# Variants of a minibinder against a SpoVT-AbrB domain-containing protein

The target was a bacterial SpoVT-AbrB domain-containing protein.

Target sequence: MSNGAHIGLFTGIHHGKLDEKNRVTIPAAWRFEGGGETSFLAMFHPALGSIVVFPPAMVRRIFDAATQVTVSDPDKMDALRLLGENSVEVACDKAGRITLNEHVVGQAALGRDIVFRGGFTTFQITSVNPPAVDRDSARTLVILRALKELGI

Starting binder sequence: MSPESRERRRQELIALLRAYGREYRALQREYRAARARGEEGAAERRRIEREMERLFDEVFDAQMAYPDDEEAQIIADAVAAE

Predicted complex (target, then binder):
């Protein structure tokens, strides 16, 4: 039985803070059980300029899709490598906080003020003033293609 | 697909996701009531958890039926306003 199921439909836009230990507090509306251990996967989405956070059900779907990629497809292997380099498993502590690593915080250019944006089955964390995104860069196009193939 | 057919599909998905959102909020209220009953509500909490998991899967499948990133953004914004 998973407490993650009760955090599963993320709706609305919420404001929050990133502290000096790179922790953010998940909005109370999204935390149903009040602090049981739940693991998320967080990754930087270069086309959105945001950190996308996946609950356990979505993590399973990502792993299922990844098993369909072969080493003989170098573009897909590069996309999986890029996704892996930008992904981190984060636990939600008793206070409802998740700790982001320095890499994804830097990629999303997070300052102290952040925004949580619901996407139903995932949510995003962005800076209140996110940097411009080059959707036409080769790196962005490769990641967008890989996410599309992974169904996310 | 014609522009008219695309718009009809978008409006249908928005309506569906809004209905799922209302159902989810009702399940949350039922869960809180069962939780307040402590151990006497444990079986009801487990039933509601299974229903919440079913609803998550239905929402995921509905979102995957519209894989266009731009369309998905428009739909999410429209539903979030509810």
């Amino acid at each position: 039985m998973s407490n993650g199921a009760h955090i599963g439909l993320f709706t609305g836009i919420h404001h929050g803070k990133l502290d000096e230990k790179n922790r953010v507090t998940i909005p109370a509306a999204w935390r149903f059980e009040g602090g049981g251990e739940t693991s998320f996967l967080a990754m930087f989405h270069p086309a959105l300029g945001s950190i996308v956070v996946f609950p356990p059900a979505m993590v399973r779907r990502i792993f299922d899709a990844a098993t369909q990629v072969t080493v003989s497809d170098p573009d897909k292997m590069d996309a999986l490598r890029l996704l892996g380099e930008n992904s981190v498993e984060v636990a939600c502590d008793k206070a409802g906080r998740i700790t982001l690593n320095e890499h994804v915080v830097g990629q999303a250019a997070l300052g102290r003020d952040i925004v949580f944006r619901g996407g139903f089955t995932t949510f995003q964390i962005t800076s209140v003033n996110p940097p411009a995104v080059d959707r036409d860069s080769a790196r962005t196009l490769v990641i967008l293609r890989a996410l599309k193939e992974l169904g996310i | 697909m014609s522009p008219e057919s695309r718009e009809r599909r978008r409006q249908e998905l928005i309506a569906l996701l809004r209905a799922y959102g209302r159902e989810y909020r009702a399940l949350q209220r039922e869960y809180r009531a069962a939780r307040a009953r402590g151990e006497e509500g444990a079986a009801e909490r487990r039933r509601i958890e299974r229903e919440m998991e079913r609803l998550f899967d239905e929402v995921f499948d509905a979102q995957m039926a519209y894989p266009d990133d731009e369309e998905a953004q428009i739909i999410a914004d429209a539903v979030a306003a509810e």

All structures and binding effects described here were computed, not measured.

## 1. D77E

The starting design served as the first template, the best design so far against which a mutant was judged. D77E lengthened an acidic side chain on binder helix 3 that formed a salt bridge with target R117.

Predicted binding was essentially unchanged, and the template stayed. E77 found no stable partner, which suggests that the salt bridge had contributed little.

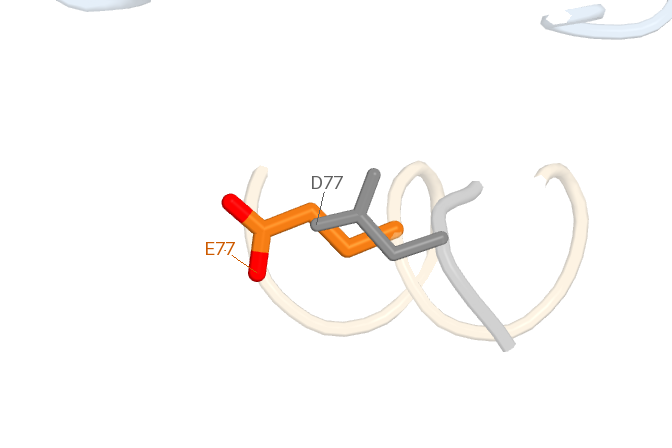
D77E with the old binder overlaid on the new pose, the old side chain gray and the new one orange; target residues, blue in other close-ups, are too distant to appear. Throughout, dashed lines are the polar contacts of just the one model drawn; the description keeps to bonds found in a majority of the models.

## 2. Y31Q

On binder helix 1, Y31 rested against target F32. Y31Q replaced its aromatic ring with a polar amide.

The mutant left predicted binding about the same and was set aside. Q31 made no lasting contact, the pose shifted, and binder M52 also left F32. Binder R35 meanwhile met target E33, perhaps offsetting those losses.

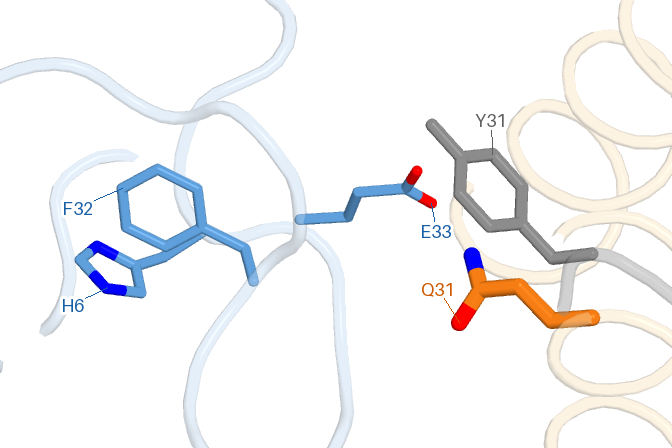
Y31Q with target H6, F32 and E33.

## 3. E70V

E70V put a small hydrophobic side chain on binder helix 3, replacing a glutamate that had no consistent contact with the target.

Predicted binding improved greatly, and this mutant became the template. V70 packed against target A47. Elsewhere, binder R35 reached target E33, binder V59 reached target T121, and binder D77 hydrogen-bonded to target Q124, although binder Q63 lost its bond to the target G119 backbone. Valine probably suited the nonpolar surface of A47 because it could cover it without the cost of stripping water from a charge.

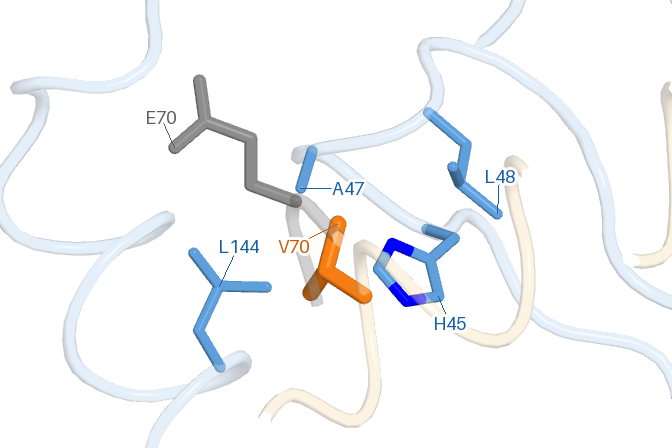
E70V with target H45, A47, L48 and L144, the old binder overlaid on the new pose.

## 4. V59G

V59, on binder helix 2, nestled against target L9, F120 and T121. V59G removed its side chain.

The modelled interface deteriorated sharply, so valine stayed. G59 only grazed F120. Binder L55 lost its packing with L9, binder Y24 traded a backbone hydrogen bond at L9 for one at target I7, and binder R35 stopped packing against target E33. New contacts from binder Y20 and F60, to F120 and T121 respectively, did not compensate. Glycine likely left a hydrophobic cavity, and its flexibility may also have weakened the helix.

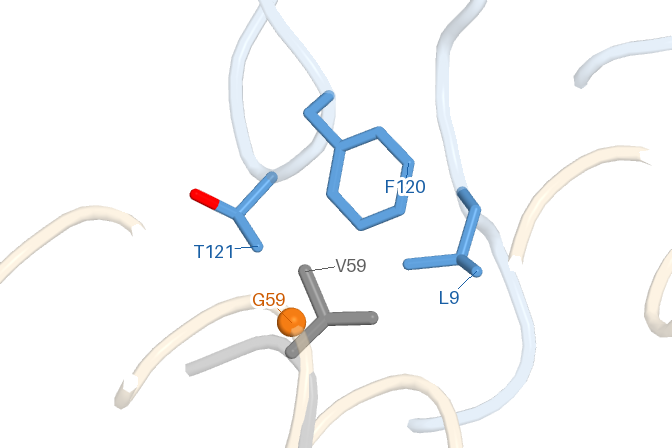
V59G with target L9, F120 and T121.

## 5. V59F

V59F placed a large aromatic ring at the same binder position, where valine touched target L9, F120 and T121.

Predicted binding was greatly reduced, and the edit was dropped. The mutant could not be placed reliably on the target, so its contacts could not be interpreted. A plausible inference is that the ring, although hydrophobic, was too big for the space.

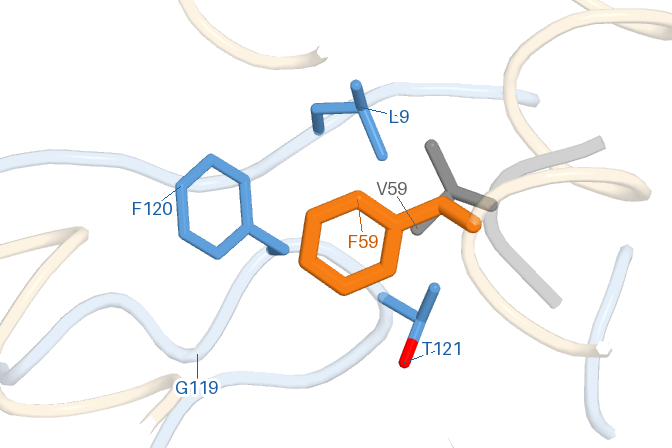
V59F with target L9, G119, F120 and T121.

## 6. E49V

E49, on binder helix 2, lay against target I7. E49V made it shorter and nonpolar.

There was little change in predicted binding, and the template was retained. V49 only brushed I7. Around target E33, binder R35 lost its packing and salt bridge, while binder R45 gained a salt bridge and binder Y31 bonded to the E33 backbone. These exchanges may have roughly cancelled.

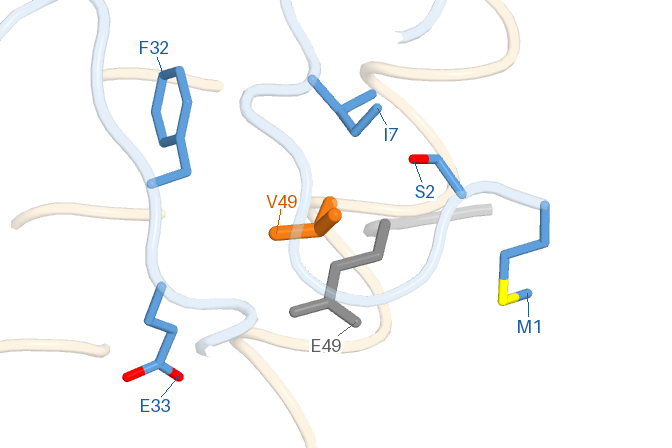
E49V with target M1, S2, I7, F32 and E33.

## 7. R45Y

R45Y exchanged a positive charge for an aromatic ring on binder helix 2, where the arginine had no regular target partner.

Predicted binding stayed about level, and the edit was not kept. Y45 also failed to engage the target, so this position probably lay too far toward the edge of the interface for a ring to help.

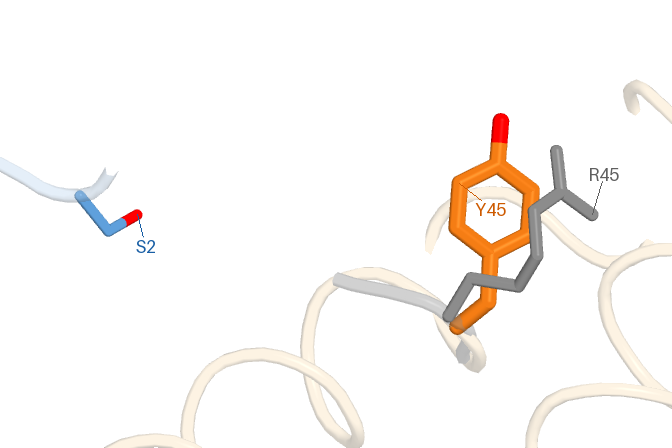
R45Y with target S2.

## 8. V59E

V59E introduced a carboxylate where the valine of binder helix 2 met target L9, F120 and T121.

The result was a large reduction in predicted binding, leaving the template in place. No trustworthy bound arrangement emerged. Burying a charge beside leucine and phenylalanine would be expected to be costly. Together with the glycine and phenylalanine mutants, this suggested a site needing both nonpolar chemistry and moderate size.

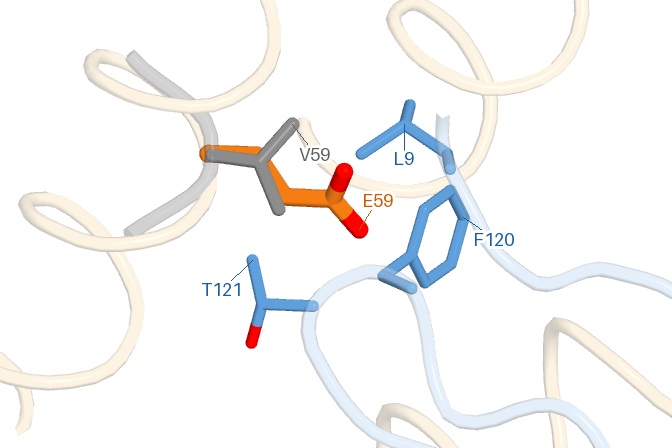
V59E overlaid on the earlier design's pose, with target L9, F120 and T121.

## 9. Q63Y

Q63, one turn further along binder helix 2, hydrogen-bonded to target T121. Q63Y substituted a bulkier, stiffer side chain.

The modelled interface deteriorated severely, and glutamine was retained. Y63 bonded to the backbone of target G119 instead of T121, and binder A76 also came against G119. These contacts did not readily explain the loss, but the ring may have fitted poorly against the target loop. A new hydrogen bond alone was no guarantee of a better design.

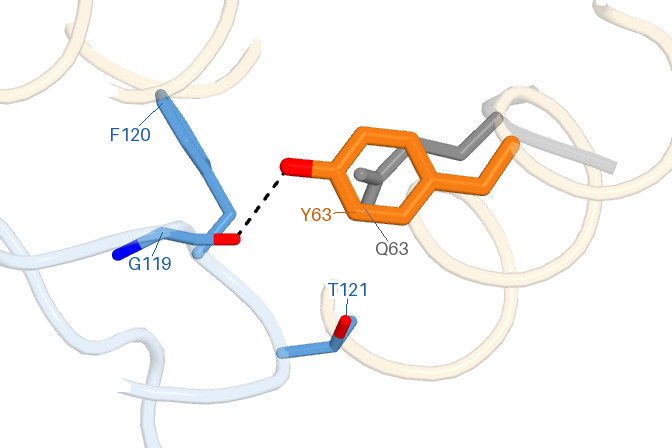
Q63Y with target G119, F120 and T121.

## 10. D77V

In the template, D77 on binder helix 3 hydrogen-bonded to target Q124. D77V removed both its charge and its ability to make that bond.

Predicted binding improved, and the mutant, now carrying V70 and V77, became the template. V77 packed against target R117 and binder A76 against target G119, while binder E49 lost contact with target I7. Arginine offers a nonpolar stem as well as a charged tip. Since glutamate had made little difference here, packing against R117 seemed more useful than offering it an acid.

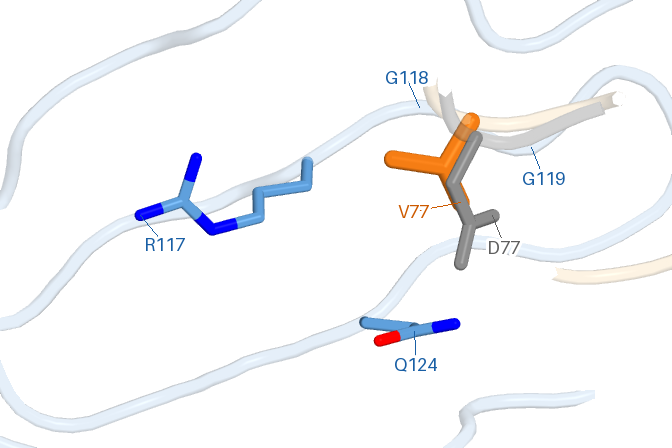
D77V with target R117, G118, G119 and Q124.

## 11. Q63S

Q63S shortened the binder helix 2 residue that hydrogen-bonded to target T121, while keeping it polar.

Predicted binding was practically unchanged, and the template kept Q63. S63 had no persistent target contact, so the hydrogen bond appeared dispensable. That made bulk a likelier explanation for the tyrosine result than loss of the bond.

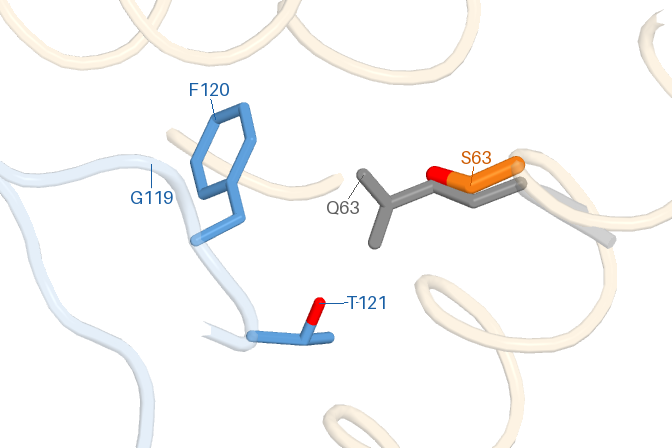
Q63S with target G119, F120 and T121.

## 12. Q73M

Q73, on binder helix 3, leaned on target L48. Q73M supplied a nonpolar side chain of similar length.

The modelled interface neither improved nor deteriorated appreciably, and the edit was left out. M73 touched both L48 and target I152, and binder E49 regained target I7. The contacts did not reveal why this extra packing brought no benefit.

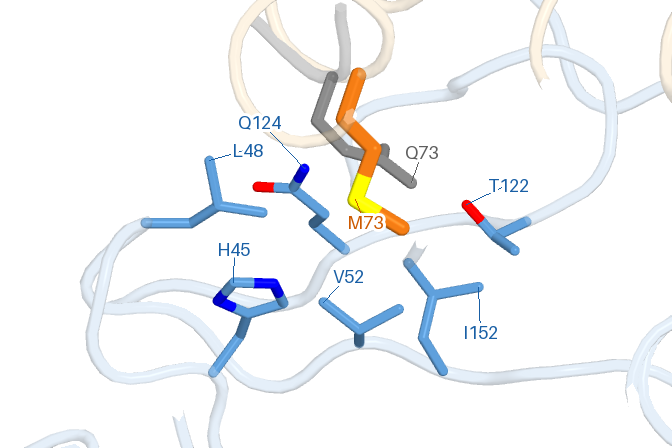
Q73M with target H45, L48, V52, T122, Q124 and I152.

## 13. E53N

E53N replaced an acid on binder helix 2 with a shorter, neutral amide. The glutamate had only skimmed target H6 and R61.

With predicted binding about the same, the template stood. N53 made similarly faint contact with target H6, I7 and R61, suggesting that little depended on the charge here.

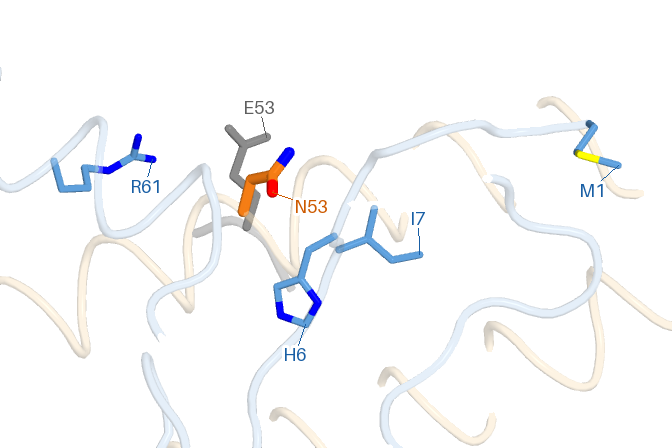
E53N with target M1, H6, I7 and R61.

## 14. D69P

D69, near the beginning of binder helix 3, touched G151 and I152 at the target's C-terminal end. D69P replaced the acid with a rigid, nonpolar ring.

The modelled interface improved, and P69 joined V70 and V77 in the template. Proline kept both contacts and added target K148. Binder E49 returned to target I7, while target R61 gained packing from binder D57 and a salt bridge from binder D61. Proline is often tolerated in a helix's first turn, where it may have steadied the backbone while presenting a nonpolar surface to the target's tail.

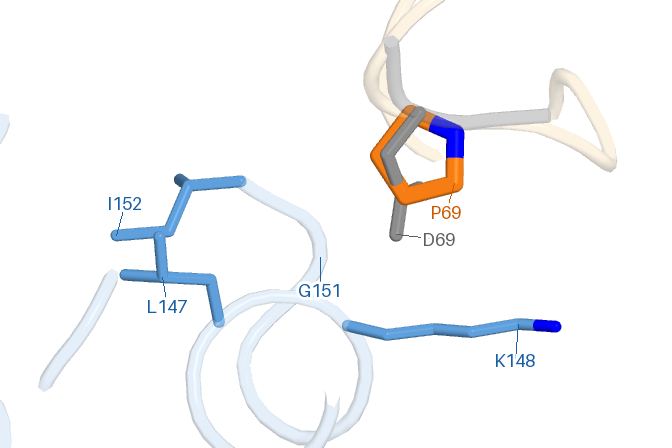
D69P with target L147, K148, G151 and I152.

## 15. G21M

G21, on binder helix 1, made only glancing contact with target F120. G21M added a long, flexible hydrophobic side chain.

Predicted binding hardly changed, so glycine remained. M21 lay against target T11 and F120, and binder Q73 bonded to the target I152 backbone, but the salt bridge between binder D61 and target R61 disappeared. There seemed to be room for methionine, with no clear reward for filling it.

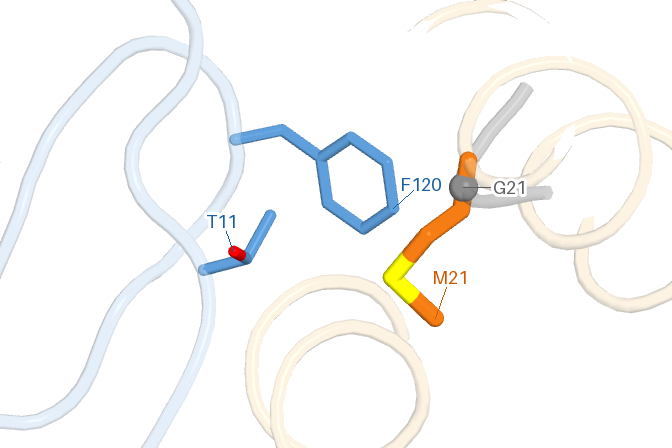
G21M with target T11 and F120.

## 16. E53D

In this template, E53 on binder helix 2 rested against target I7. E53D kept the charge but shortened its reach.

The edit left predicted binding largely unchanged and was not adopted. D53 hydrogen-bonded to target H6, and binder E49 moved from I7 to H6. As with asparagine, this part of the target appeared to accept alternative polar side chains about equally.

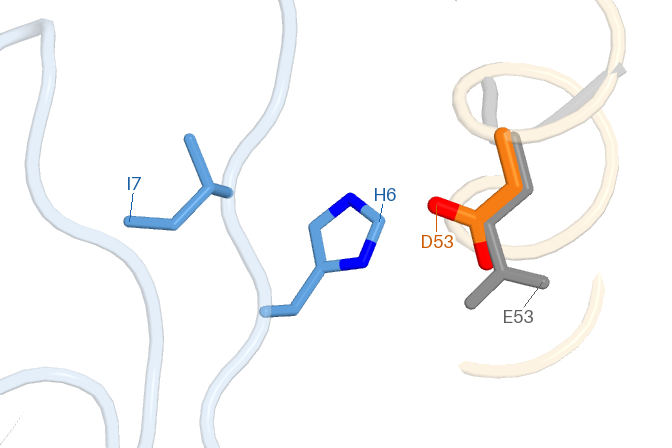
E53D with target H6 and I7.

## 17. R35N

R35, on binder helix 1, packed against target E33 and formed a salt bridge with it. R35N made it short and neutral.

No clear change in predicted binding followed, and the template was kept. N35 bonded to the backbone of target N3, and binder Q73 to that of target I152, while binder D61 lost its salt bridge to target R61. The pairing with E33 was apparently replaceable.

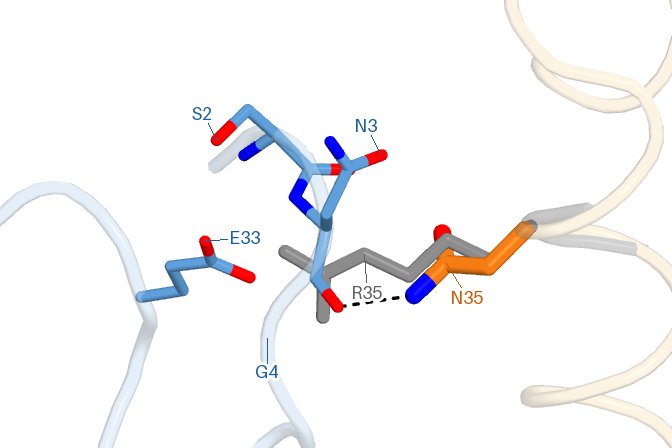
R35N with target S2, N3, G4 and E33.

## The best design and what the target wants

The best design combined E70V, D77V and D69P, all on helix 3. Its predicted binding was greatly improved over the start, and its interface was modelled with confidence.

Final binder sequence: MSPESRERRRQELIALLRAYGREYRALQREYRAARARGEEGAAERRRIEREMERLFDEVFDAQMAYPDPVEAQIIAVAVAAE

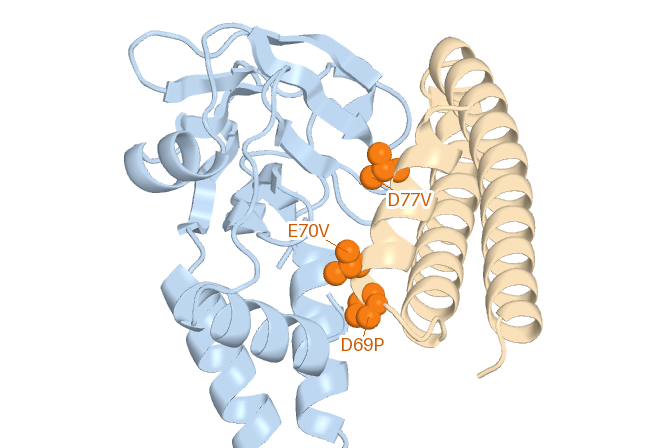
The whole final complex, with the target pale blue, the binder pale orange and the side chains that differ from the start as orange spheres.

The predictions favor a closely fitted hydrophobic centre. Binder position 59 needs a compact nonpolar side chain, such as valine, against target L9, F120 and T121. In the final model, binder L17, Y24, L55 and V79 also covered L9 or F120, while binder F56 and F60 extended the packing to target M58. Those surrounding residues were never edited, so their importance is inferred from contacts alone.

Along binder helix 3, the predictions favor small nonpolar residues over acids: valine at 70 against target A47, valine at 77 against target R117, and proline at 69 against target K148, G151 and I152. Binder position 63 accepts glutamine or serine.

They argue against removing the side chain at binder position 59, placing a ring or an acid there, or putting tyrosine at 63. The edits tried at binder positions 21, 31, 35, 45, 49, 53 and 73 made little difference to predicted binding, even when they added packing or hydrogen bonds.